# An antibody Fv against a cation transporter, change by change

The surface our binder covers is largely helical, a mix of oily patches and charged side chains bordered by short loops. It belongs to a cation transporter, possibly just one domain of it.

Here is the target: MPYSTIHDLPEPVRHVLPEHAQEIFKAAFNSAYSEYGSESTAMRVAWAAVKKKYMKNTEGHWVIHTQPKK

And here is the starting Fv: VH: EVQLVESGGDLVKPGGSLKLSCAASGFTFSDYNMSWVRQTPDKRLEWVATINAVRGPTYYPDTVKGRFTISRDNAKNTLYLQMSSLKSEDTAMYYCTRIGSTGKYSTFAMDYWGQGTSVTVSS VL: NIMMTQSPSSLAVSAGEKVTMNCKSSQSLLDDEGVFNFLAWYQQKPGQSPKLLIYWGYIRQSGVPDRFTGSGSGTDFTLTISSVQTEDLAVYYCHQYLNDDSRTFGGGTKLEIK

Folding the sequences together gives this model.
Amino acid sequence: MPYSTIHDLPEPVRHVLPEHAQEIFKAAFNSAYSEYGSESTAMRVAWAAVKKKYMKNTEGHWVIHTQPKK
Amino acid sequence: EVQLVESGGDLVKPGGSLKLSCAASGFTFSDYNMSWVRQTPDKRLEWVATINAVRGPTYYPDTVKGRFTISRDNAKNTLYLQMSSLKSEDTAMYYCTRIGSTGKYSTFAMDYWGQGTSVTVSS
Amino acid sequence: NIMMTQSPSSLAVSAGEKVTMNCKSSQSLLDDEGVFNFLAWYQQKPGQSPKLLIYWGYIRQSGVPDRFTGSGSGTDFTLTISSVQTEDLAVYYCHQYLNDDSRTFGGGTKLEIK
């Protein structure tokens, strides 16, 4: 398992994501890496998981969706 | 202390075969993806093979695909490279490398390199 | 296959000078969200194995001095040594690790100290 805690996540991720989004990223990355053994696939799955609840603002930081689907 | 020690390099004729070994210590070998990288006489670095720790998939560039096989024995903490159908362009120093694929601040880069073992393919 | 091009091929400087060397990739090394650059720098001193200096484009490996700085993004990357020391005599390689089936190196930049 590449990342045991969110503090083990790479600085680029820790810099742009709030803690809850970092937990989502970590869990999804580790799960996908365990399934596929691929860094690039695990990265893609982790971002997809974060995007279910967070969106990137104009400053490049991730914030919770303000308007979920109707 | 992480250590990687390669062995098995030799002088071989074209078309020959050779098996390289890399003894690993100072870390939990079974947790890490491992690679072989070679340095040709002109000092260029070429990635040769990777074996993943998870499920064990292997990857090769087209230049060696079908001729080289990377494998590992986790019980012996040893990485292998079986080379066959050797060509003169395979002449190089062969390095065992660890990919930082687990632990704190996983880098996914080649964070440790061995000292290398020399392979010469010549008539 | 992702081609990695380094420049200059060699340079010579006096101790204490600032050095900049460049690395270009034939395609972007960014992840889909533009957060990670899958780019590393290695140092190889004479008679030694390569040593990891920089990963993720800019993060220094443990034990690497502050004078080494990685910068750039996408296809254009720079390694800067702010005040060169005599022990920095080496060849410097950039390396991309974007996908599992391609891990290519640049041709290297040889740094000499006058």
């Amino acid at each position: 398992m590449p990342y045991s805690t969110i503090h083990d996540l790479p600085e680029p991720v820790r810099h742009v994501l709030p803690e809850h989004a970092q937990e989502i990223f970590k869990a999804a990355f580790n799960s996908a890496y365990s399934e596929y053994g691929s860094e690039s696939t695990a990265m893609r799955v982790a971002w997809a998981a974060v995007k279910k609840k967070y969106m990137k603002n104009t400053e490049g930081h991730w914030v919770i969706h303000t308007q979920p689907k109707k | 202390e992480v250590q990687l020690v390669e062995s098995g390099g030799d002088l071989v004729k074209p078309g020959g075969s050779l098996k390289l070994s890399c003894a690993a210590s100072g870390f939990t070998f079974s947790d890490y993806n491992m690679s072989w990288v070679r340095q040709t006489p002109d000092k260029r670095l070429e990635w040769v093979a990777t074996i993943n720790a998870v499920r064990g998939p292997t990857y090769y560039p087209d230049t060696v695909k079908g001729r080289f096989t990377i494998s590992r024995d986790n019980a012996k903490n040893t990485l292998y490279l079986q080379m066959s159908s050797l060509k003169s362009e395979d002449t190089a120093m062969y390095y065992c490398t660890r990919i930082g694929s687990t632990g704190k601040y996983s880098t996914f880069a080649m964070d440790y390199w061995g000292q290398g073992t020399s392979v010469t393919v010549s008539s | 296959n992702i081609m990695m091009t380094q420049s200059p091929s060699s340079l010579a400087v006096s101790a204490g000078e600032k050095v900049t060397m460049n690395c270009k990739s034939s395609q972007s090394l960014l992840d889909d969200e533009g957060v990670f650059n899958f780019l590393a720098w290695y140092q190889q001193k004479p008679g030694q194995s390569p040593k990891l200096l920089i990963y993720w484009g800019y993060i220094r490996q443990s034990g690497v001095p502050d004078r080494f700085t990685g910068s750039g993004s996408g296809t254009d990357f720079t390694l800067t040594i702010s005040s060169v020391q005599t022990e920095d005599l080496a060849v410097y390689y950039c390396h991309q690790y974007l996908n599992d089936d391609s891990r290519t190196f640049g041709g290297g930049t040889k740094l000499e100290i006058k």

Every structure and binding effect you will meet is a prediction, not a measurement. Binder residues carry HC or LC, for heavy or light chain, and unlabelled residues are the target's. Numbering runs sequentially along each chain, following no antibody scheme. We compare each candidate with the parent sequence, the best design up to that point.

## LC Glu33Thr + LC Phe36Trp

Relative to the parent sequence, this pair makes the predicted interaction far weaker. Both sit in CDR-L1, where LC Glu33 forms a salt bridge with Lys51 and LC Phe36 rests against Pro10, Pro12, Val13 and Met43. Threonine lacks the charge and tryptophan may crowd the patch, but the candidate has no reliable placement to inspect.

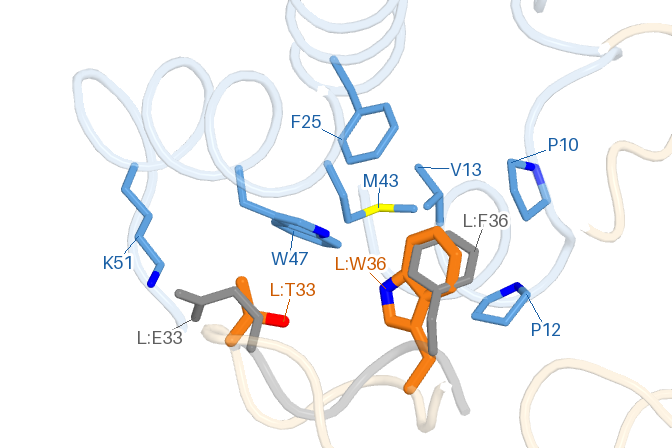
LC Glu33Thr + LC Phe36Trp near Lys51, Trp47 and Pro12, with old side chains gray, new ones orange and target residues blue. These views use one predicted model apiece and draw its polar contacts as dashes; the text goes by what most predictions agree on, which may be fewer bonds.

## HC Tyr105Arg

When you put HC Tyr105Arg into CDR-H3, predicted affinity holds. Tyrosine lies against Asp8 with a backbone hydrogen bond, whereas arginine only grazes Tyr3 and Asp8. Those original contacts seem dispensable, and we keep the parent.

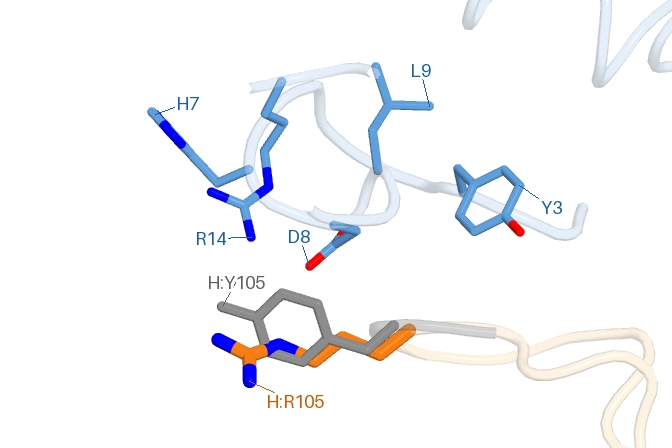
HC Tyr105Arg near Tyr3 and Asp8.

## HC Asn33Thr

Versus the parent sequence, HC Asn33Thr is predicted to be the stronger binder. In CDR-H1, threonine preserves asparagine's hydrogen bond to Tyr33 and adds one to Glu39, against which HC Ser101 now settles. A compact hydroxyl seems to suit this polar spot. We carry it forward.

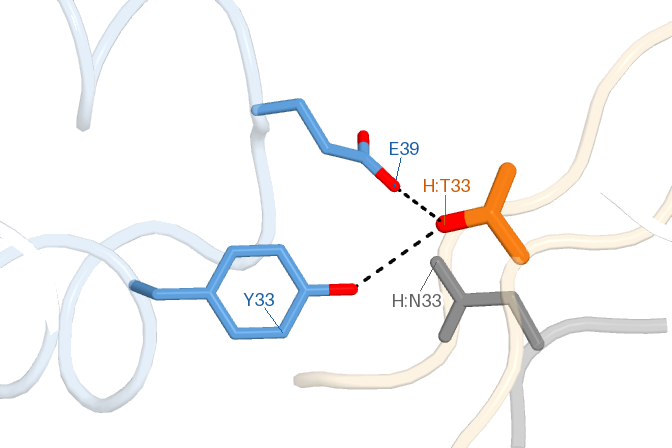
HC Asn33Thr beside Tyr33 and Glu39.

## HC Ser101Thr

HC Ser101Thr makes the modelled interaction much weaker. The CDR-H3 serine hydrogen-bonds to Glu39; threonine leans on Tyr33 instead, and HC Thr33 loses its bond to Glu39 too. One extra methyl group apparently upsets the shared network.

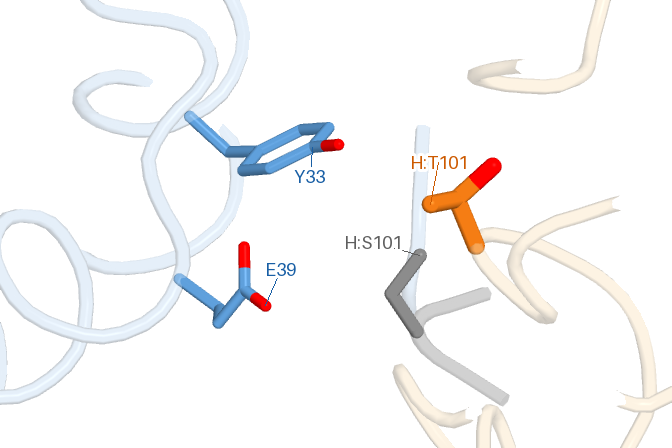
HC Ser101Thr beside Tyr33 and Glu39.

## HC Arg55Ser + LC Gly34Glu

With these changes, predicted affinity rises. In CDR-H2, serine gives up arginine's hydrogen bond to the Glu35 backbone, while LC Glu34, like glycine, merely brushes Lys56. Neither contact explains the gain, though HC Asn52 newly meets Ser38 and HC Thr102 meets Pro2 and Tyr33. Both changes join the parent sequence.

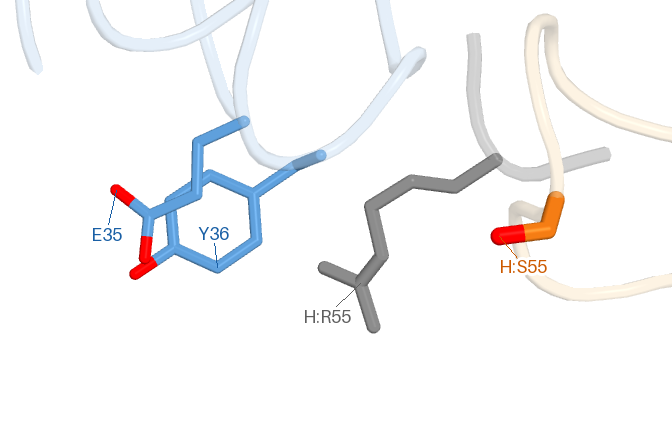
HC Arg55Ser near Glu35 and Tyr36.

## HC Asp31Tyr + HC Ser101Asn

This candidate is probably a weaker binder than its parent. HC Asp31's backbone bond to Tyr33 disappears, and tyrosine finds no lasting partner. HC Asn101 keeps serine's hydrogen bonds to Tyr33 and Glu39 but no longer nestles against Tyr33. Either loss could matter.

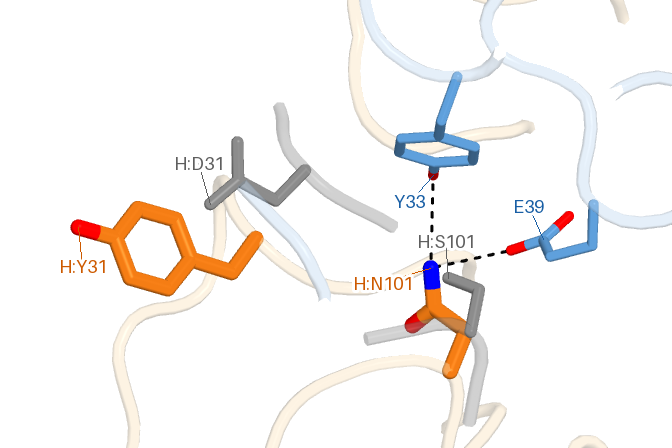
HC Asp31Tyr + HC Ser101Asn near Tyr33 and Glu39.

## LC Glu33Asp + LC Asp100Asn

Together these weaken the computed interaction sharply. LC Asp33 keeps the Lys51 salt bridge but no longer lies along Lys51 and Trp62. In CDR-L3, LC Asn100 bonds to Ser38 where aspartate bonded to Ser40. Glutamate's length may matter as well as its charge, though we cannot separate the changes.

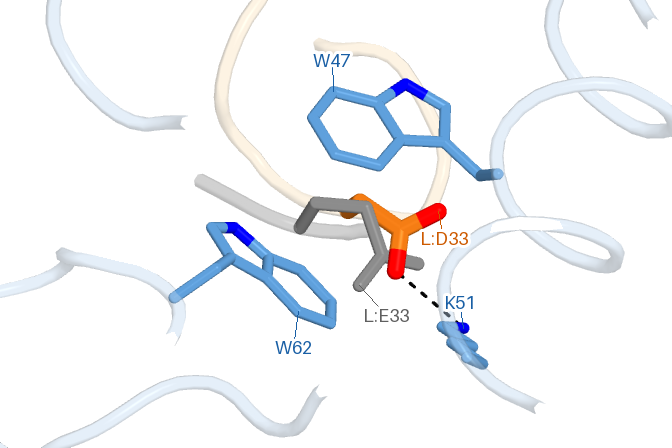
LC Glu33Asp near Trp47, Lys51 and Trp62.

## HC Asn52Leu + LC Glu34Gly

Put in this pair, and expected affinity falls. Leucine covers Gly37 and Ser38 just as asparagine does, and restoring LC Gly34 removes only a glancing touch on Lys56. The contacts explain little; perhaps an oily side chain suits this polar turn poorly.

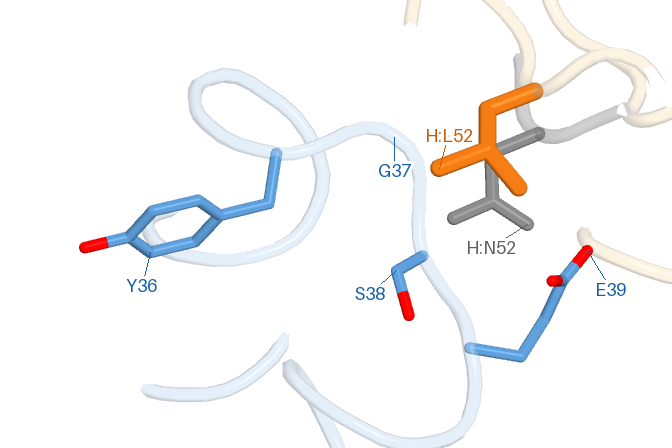
HC Asn52Leu beside Gly37, Ser38 and Glu39.

## LC Glu33Ile + LC Phe36Ala

Against its parent, this candidate is predicted to bind far more weakly. Isoleucine cannot pair with Lys51, and alanine is probably too small to cover the patch around Pro12. That is chemical inference, since no dependable complex emerges.

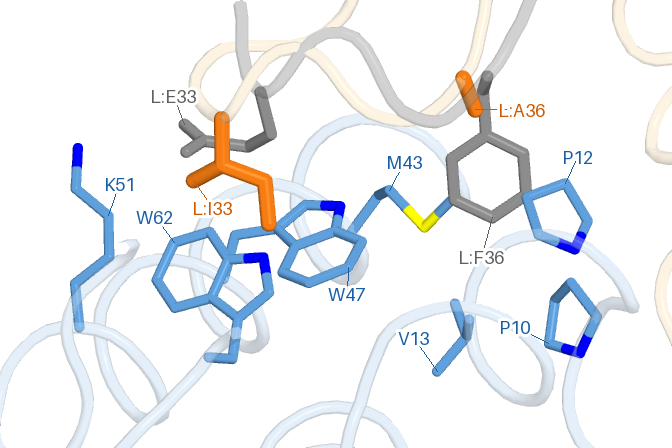
LC Glu33Ile + LC Phe36Ala near Lys51, Trp47, Pro12 and Met43.

## HC Thr33Gln + LC Glu34Ile

These changes leave the predicted interaction much weaker. In the parent, HC Thr33 bonds to Glu39 and LC Glu34 skims Lys56. Glutamine may be too long for threonine's place, but the candidate's docking is too uncertain to tell.

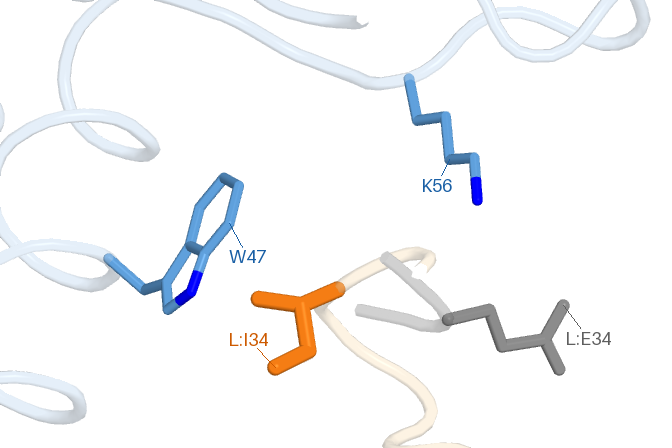
LC Glu34Ile near Trp47 and Lys56, with the variant laid onto the earlier design's pose.

## HC Asn52Asp + HC Ser101Tyr

With this pair, computed affinity drops steeply. Again we have no trustworthy geometry. Aspartate at the Gly37–Ser38 turn might repel nearby Glu39, and tyrosine might not fit where serine bonds to Tyr33 and Glu39.

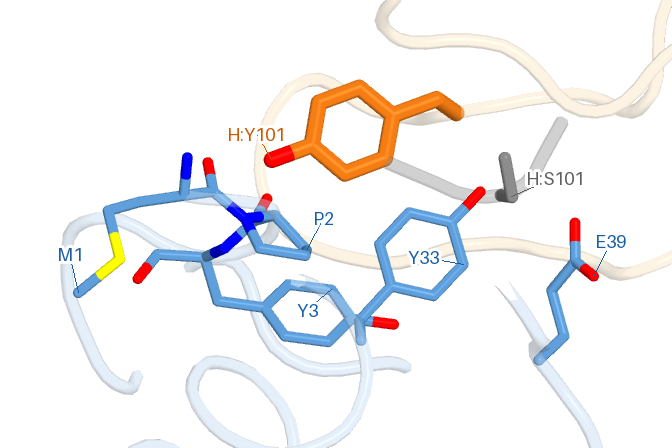
HC Ser101Tyr near Tyr33 and Glu39, with the variant laid onto the earlier design's pose.

## HC Asn52His + HC Val54Lys

Versus the parent sequence, this candidate is expected to be the stronger binder. Histidine lets go of Gly37, stays against Ser38 and gains a hydrogen bond to Glu39. Lysine reaches the Ser34 backbone, where valine has no stable contact. Donors plausibly suit this oxygen-rich stretch, although neither change earns the credit alone. Both go forward.

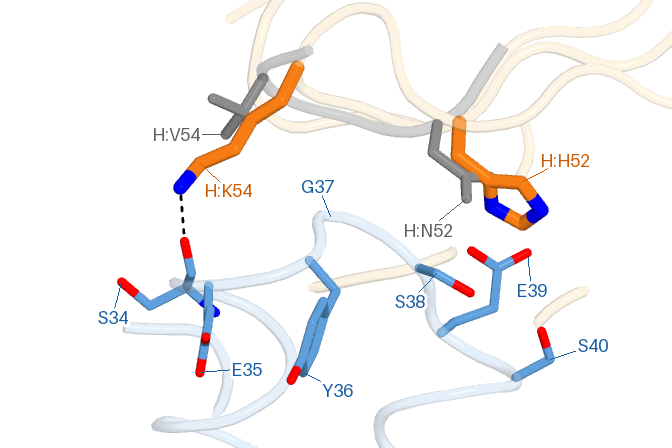
HC Asn52His + HC Val54Lys along the stretch from Ser34 to Ser40.

## HC Thr33Ile + LC Ile59Val

This pair greatly weakens the modelled interaction. HC Ile33 is branched like threonine but has no hydroxyl, and it trades the Glu39 bond for contact with Tyr33. In CDR-L2, the shorter LC Val59 hardly reaches Pro12, on which LC Ile59 rests. Both losses probably contribute.

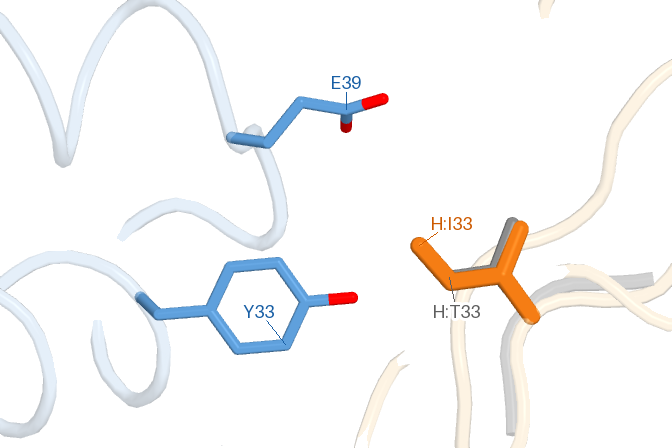
HC Thr33Ile near Tyr33 and Glu39, with the old binder laid onto the new pose.

## HC Ala53Pro + LC Tyr58Phe

When you introduce these, predicted affinity falls a long way. HC Ala53 makes a backbone-to-backbone hydrogen bond with Gly37. Proline, which has no amide hydrogen, loses that contact, and HC Lys54 releases Ser34. LC Phe58 meets Pro12 where tyrosine meets Glu11. The backbone disruption is a plausible cause, though not isolated.

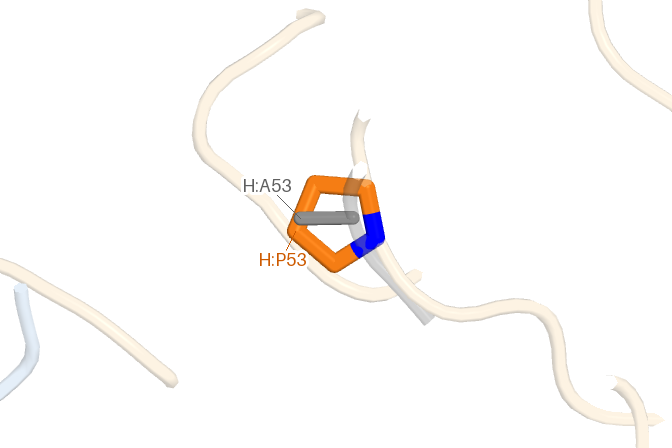
HC Ala53Pro, with the old binder laid onto the new pose and no target residue close enough to draw.

## HC Phe108Arg + LC Tyr58Ile

Compared with its parent, this candidate is probably a much weaker binder. HC Phe108 in CDR-H3 spans Phe29, Glu39 and Met43; arginine keeps only Glu39, without a salt bridge. LC Ile58 loses tyrosine's contact with Glu11. Opposite charge seems a poor substitute for hydrophobic packing here.

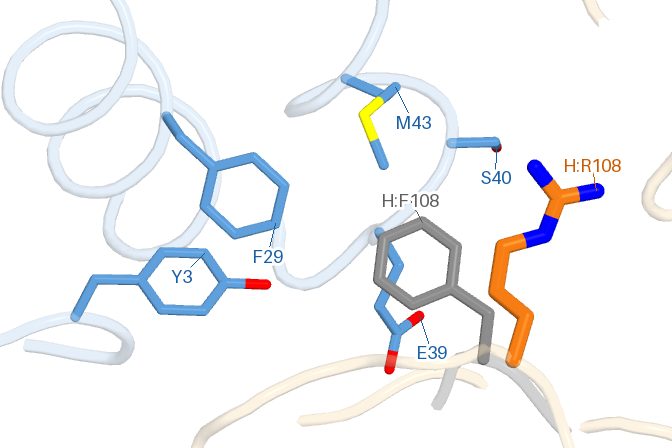
HC Phe108Arg among Phe29, Glu39 and Met43.

## HC Ser101Gly + LC Phe36Leu

Here the computed interaction becomes far weaker. Glycine abandons serine's contacts with Tyr33 and Glu39, the binder shifts, and HC Thr33 loses its Glu39 bond. Leucine touches the same residues as LC Phe36, so the missing hydroxyl is the more visible suspect, though leucine may fit less snugly.

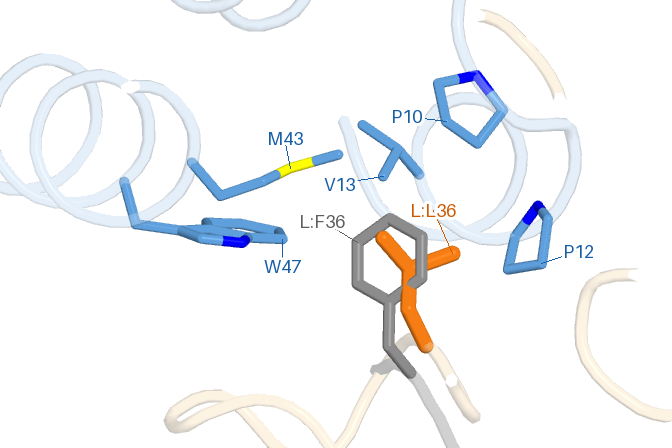
LC Phe36Leu against Pro10, Pro12, Val13 and Met43.

## HC Tyr32Gly + HC Ala53Arg

With these changes, expected affinity falls sharply. Glycine removes HC Tyr32's faint contact with Tyr33. Arginine exchanges alanine's Gly37 bond for bonds to the Tyr33 and Ser34 backbone, while HC Ser101 and HC Thr102 stop packing against Tyr33. Arginine may displace its neighbours, or glycine may loosen CDR-H1.

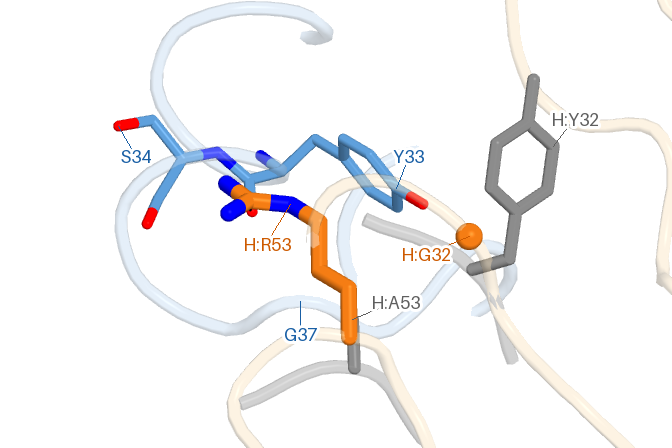
HC Tyr32Gly + HC Ala53Arg near Tyr33, Ser34 and Gly37.

## LC Phe36Met

Versus the parent sequence, LC Phe36Met is predicted to be the weaker binder. Methionine still meets Pro10, Pro12, Val13 and Met43, so the contacts alone do not explain it. A flat, rigid ring probably fills this patch better than a flexible chain.

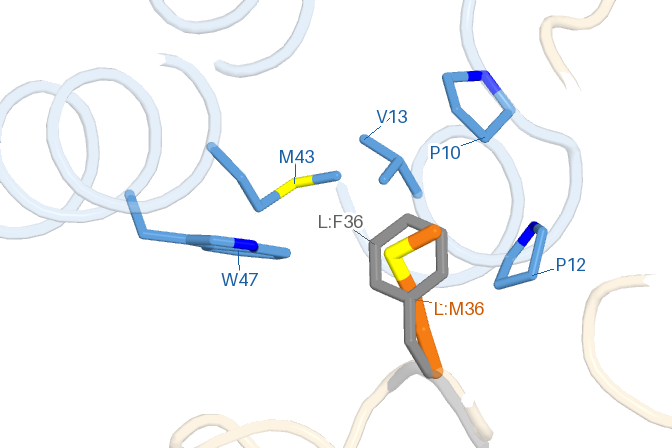
LC Phe36Met against Pro10, Pro12, Val13 and Met43.

## What this target wants from a binder

Our best design combines HC Asn33Thr + HC Asn52His + HC Val54Lys + HC Arg55Ser + LC Gly34Glu. It is predicted to bind far more strongly than the start, with a confidently modelled interface.

Here is its sequence: VH: EVQLVESGGDLVKPGGSLKLSCAASGFTFSDYTMSWVRQTPDKRLEWVATIHAKSGPTYYPDTVKGRFTISRDNAKNTLYLQMSSLKSEDTAMYYCTRIGSTGKYSTFAMDYWGQGTSVTVSS VL: NIMMTQSPSSLAVSAGEKVTMNCKSSQSLLDDEEVFNFLAWYQQKPGQSPKLLIYWGYIRQSGVPDRFTGSGSGTDFTLTISSVQTEDLAVYYCHQYLNDDSRTFGGGTKLEIK

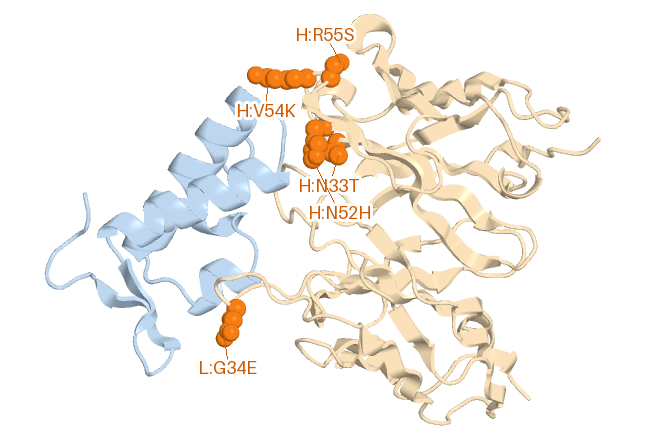
The final complex, with the target pale blue, the binder pale orange and side chains that differ from the start as orange spheres.

Around Tyr33 and Glu39, the predictions favor small hydroxyls, specifically HC Thr33 and HC Ser101; even threonine at HC position 101 is costly. Along Ser34 to Glu39, they favor the donors HC His52 and HC Lys54, tested together, with a small HC Ala53 between them bonding backbone to backbone.

On the hydrophobic surfaces, they favor phenylalanine: LC Phe36 over Pro10, Pro12, Val13 and Met43, and, on the evidence of one paired change, HC Phe108 over Phe29 and Met43. LC Glu33 appears to supply both the charge for Lys51 and the length to lie against Trp47 and Trp62, although it is never changed alone. HC position 105 accepts either tyrosine or arginine.

The predictions argue against crowding or removing the hydroxyls near Glu39, disturbing the backbone contact at Gly37, and replacing either phenylalanine. Even a side chain that touches all the same target residues can lower predicted affinity.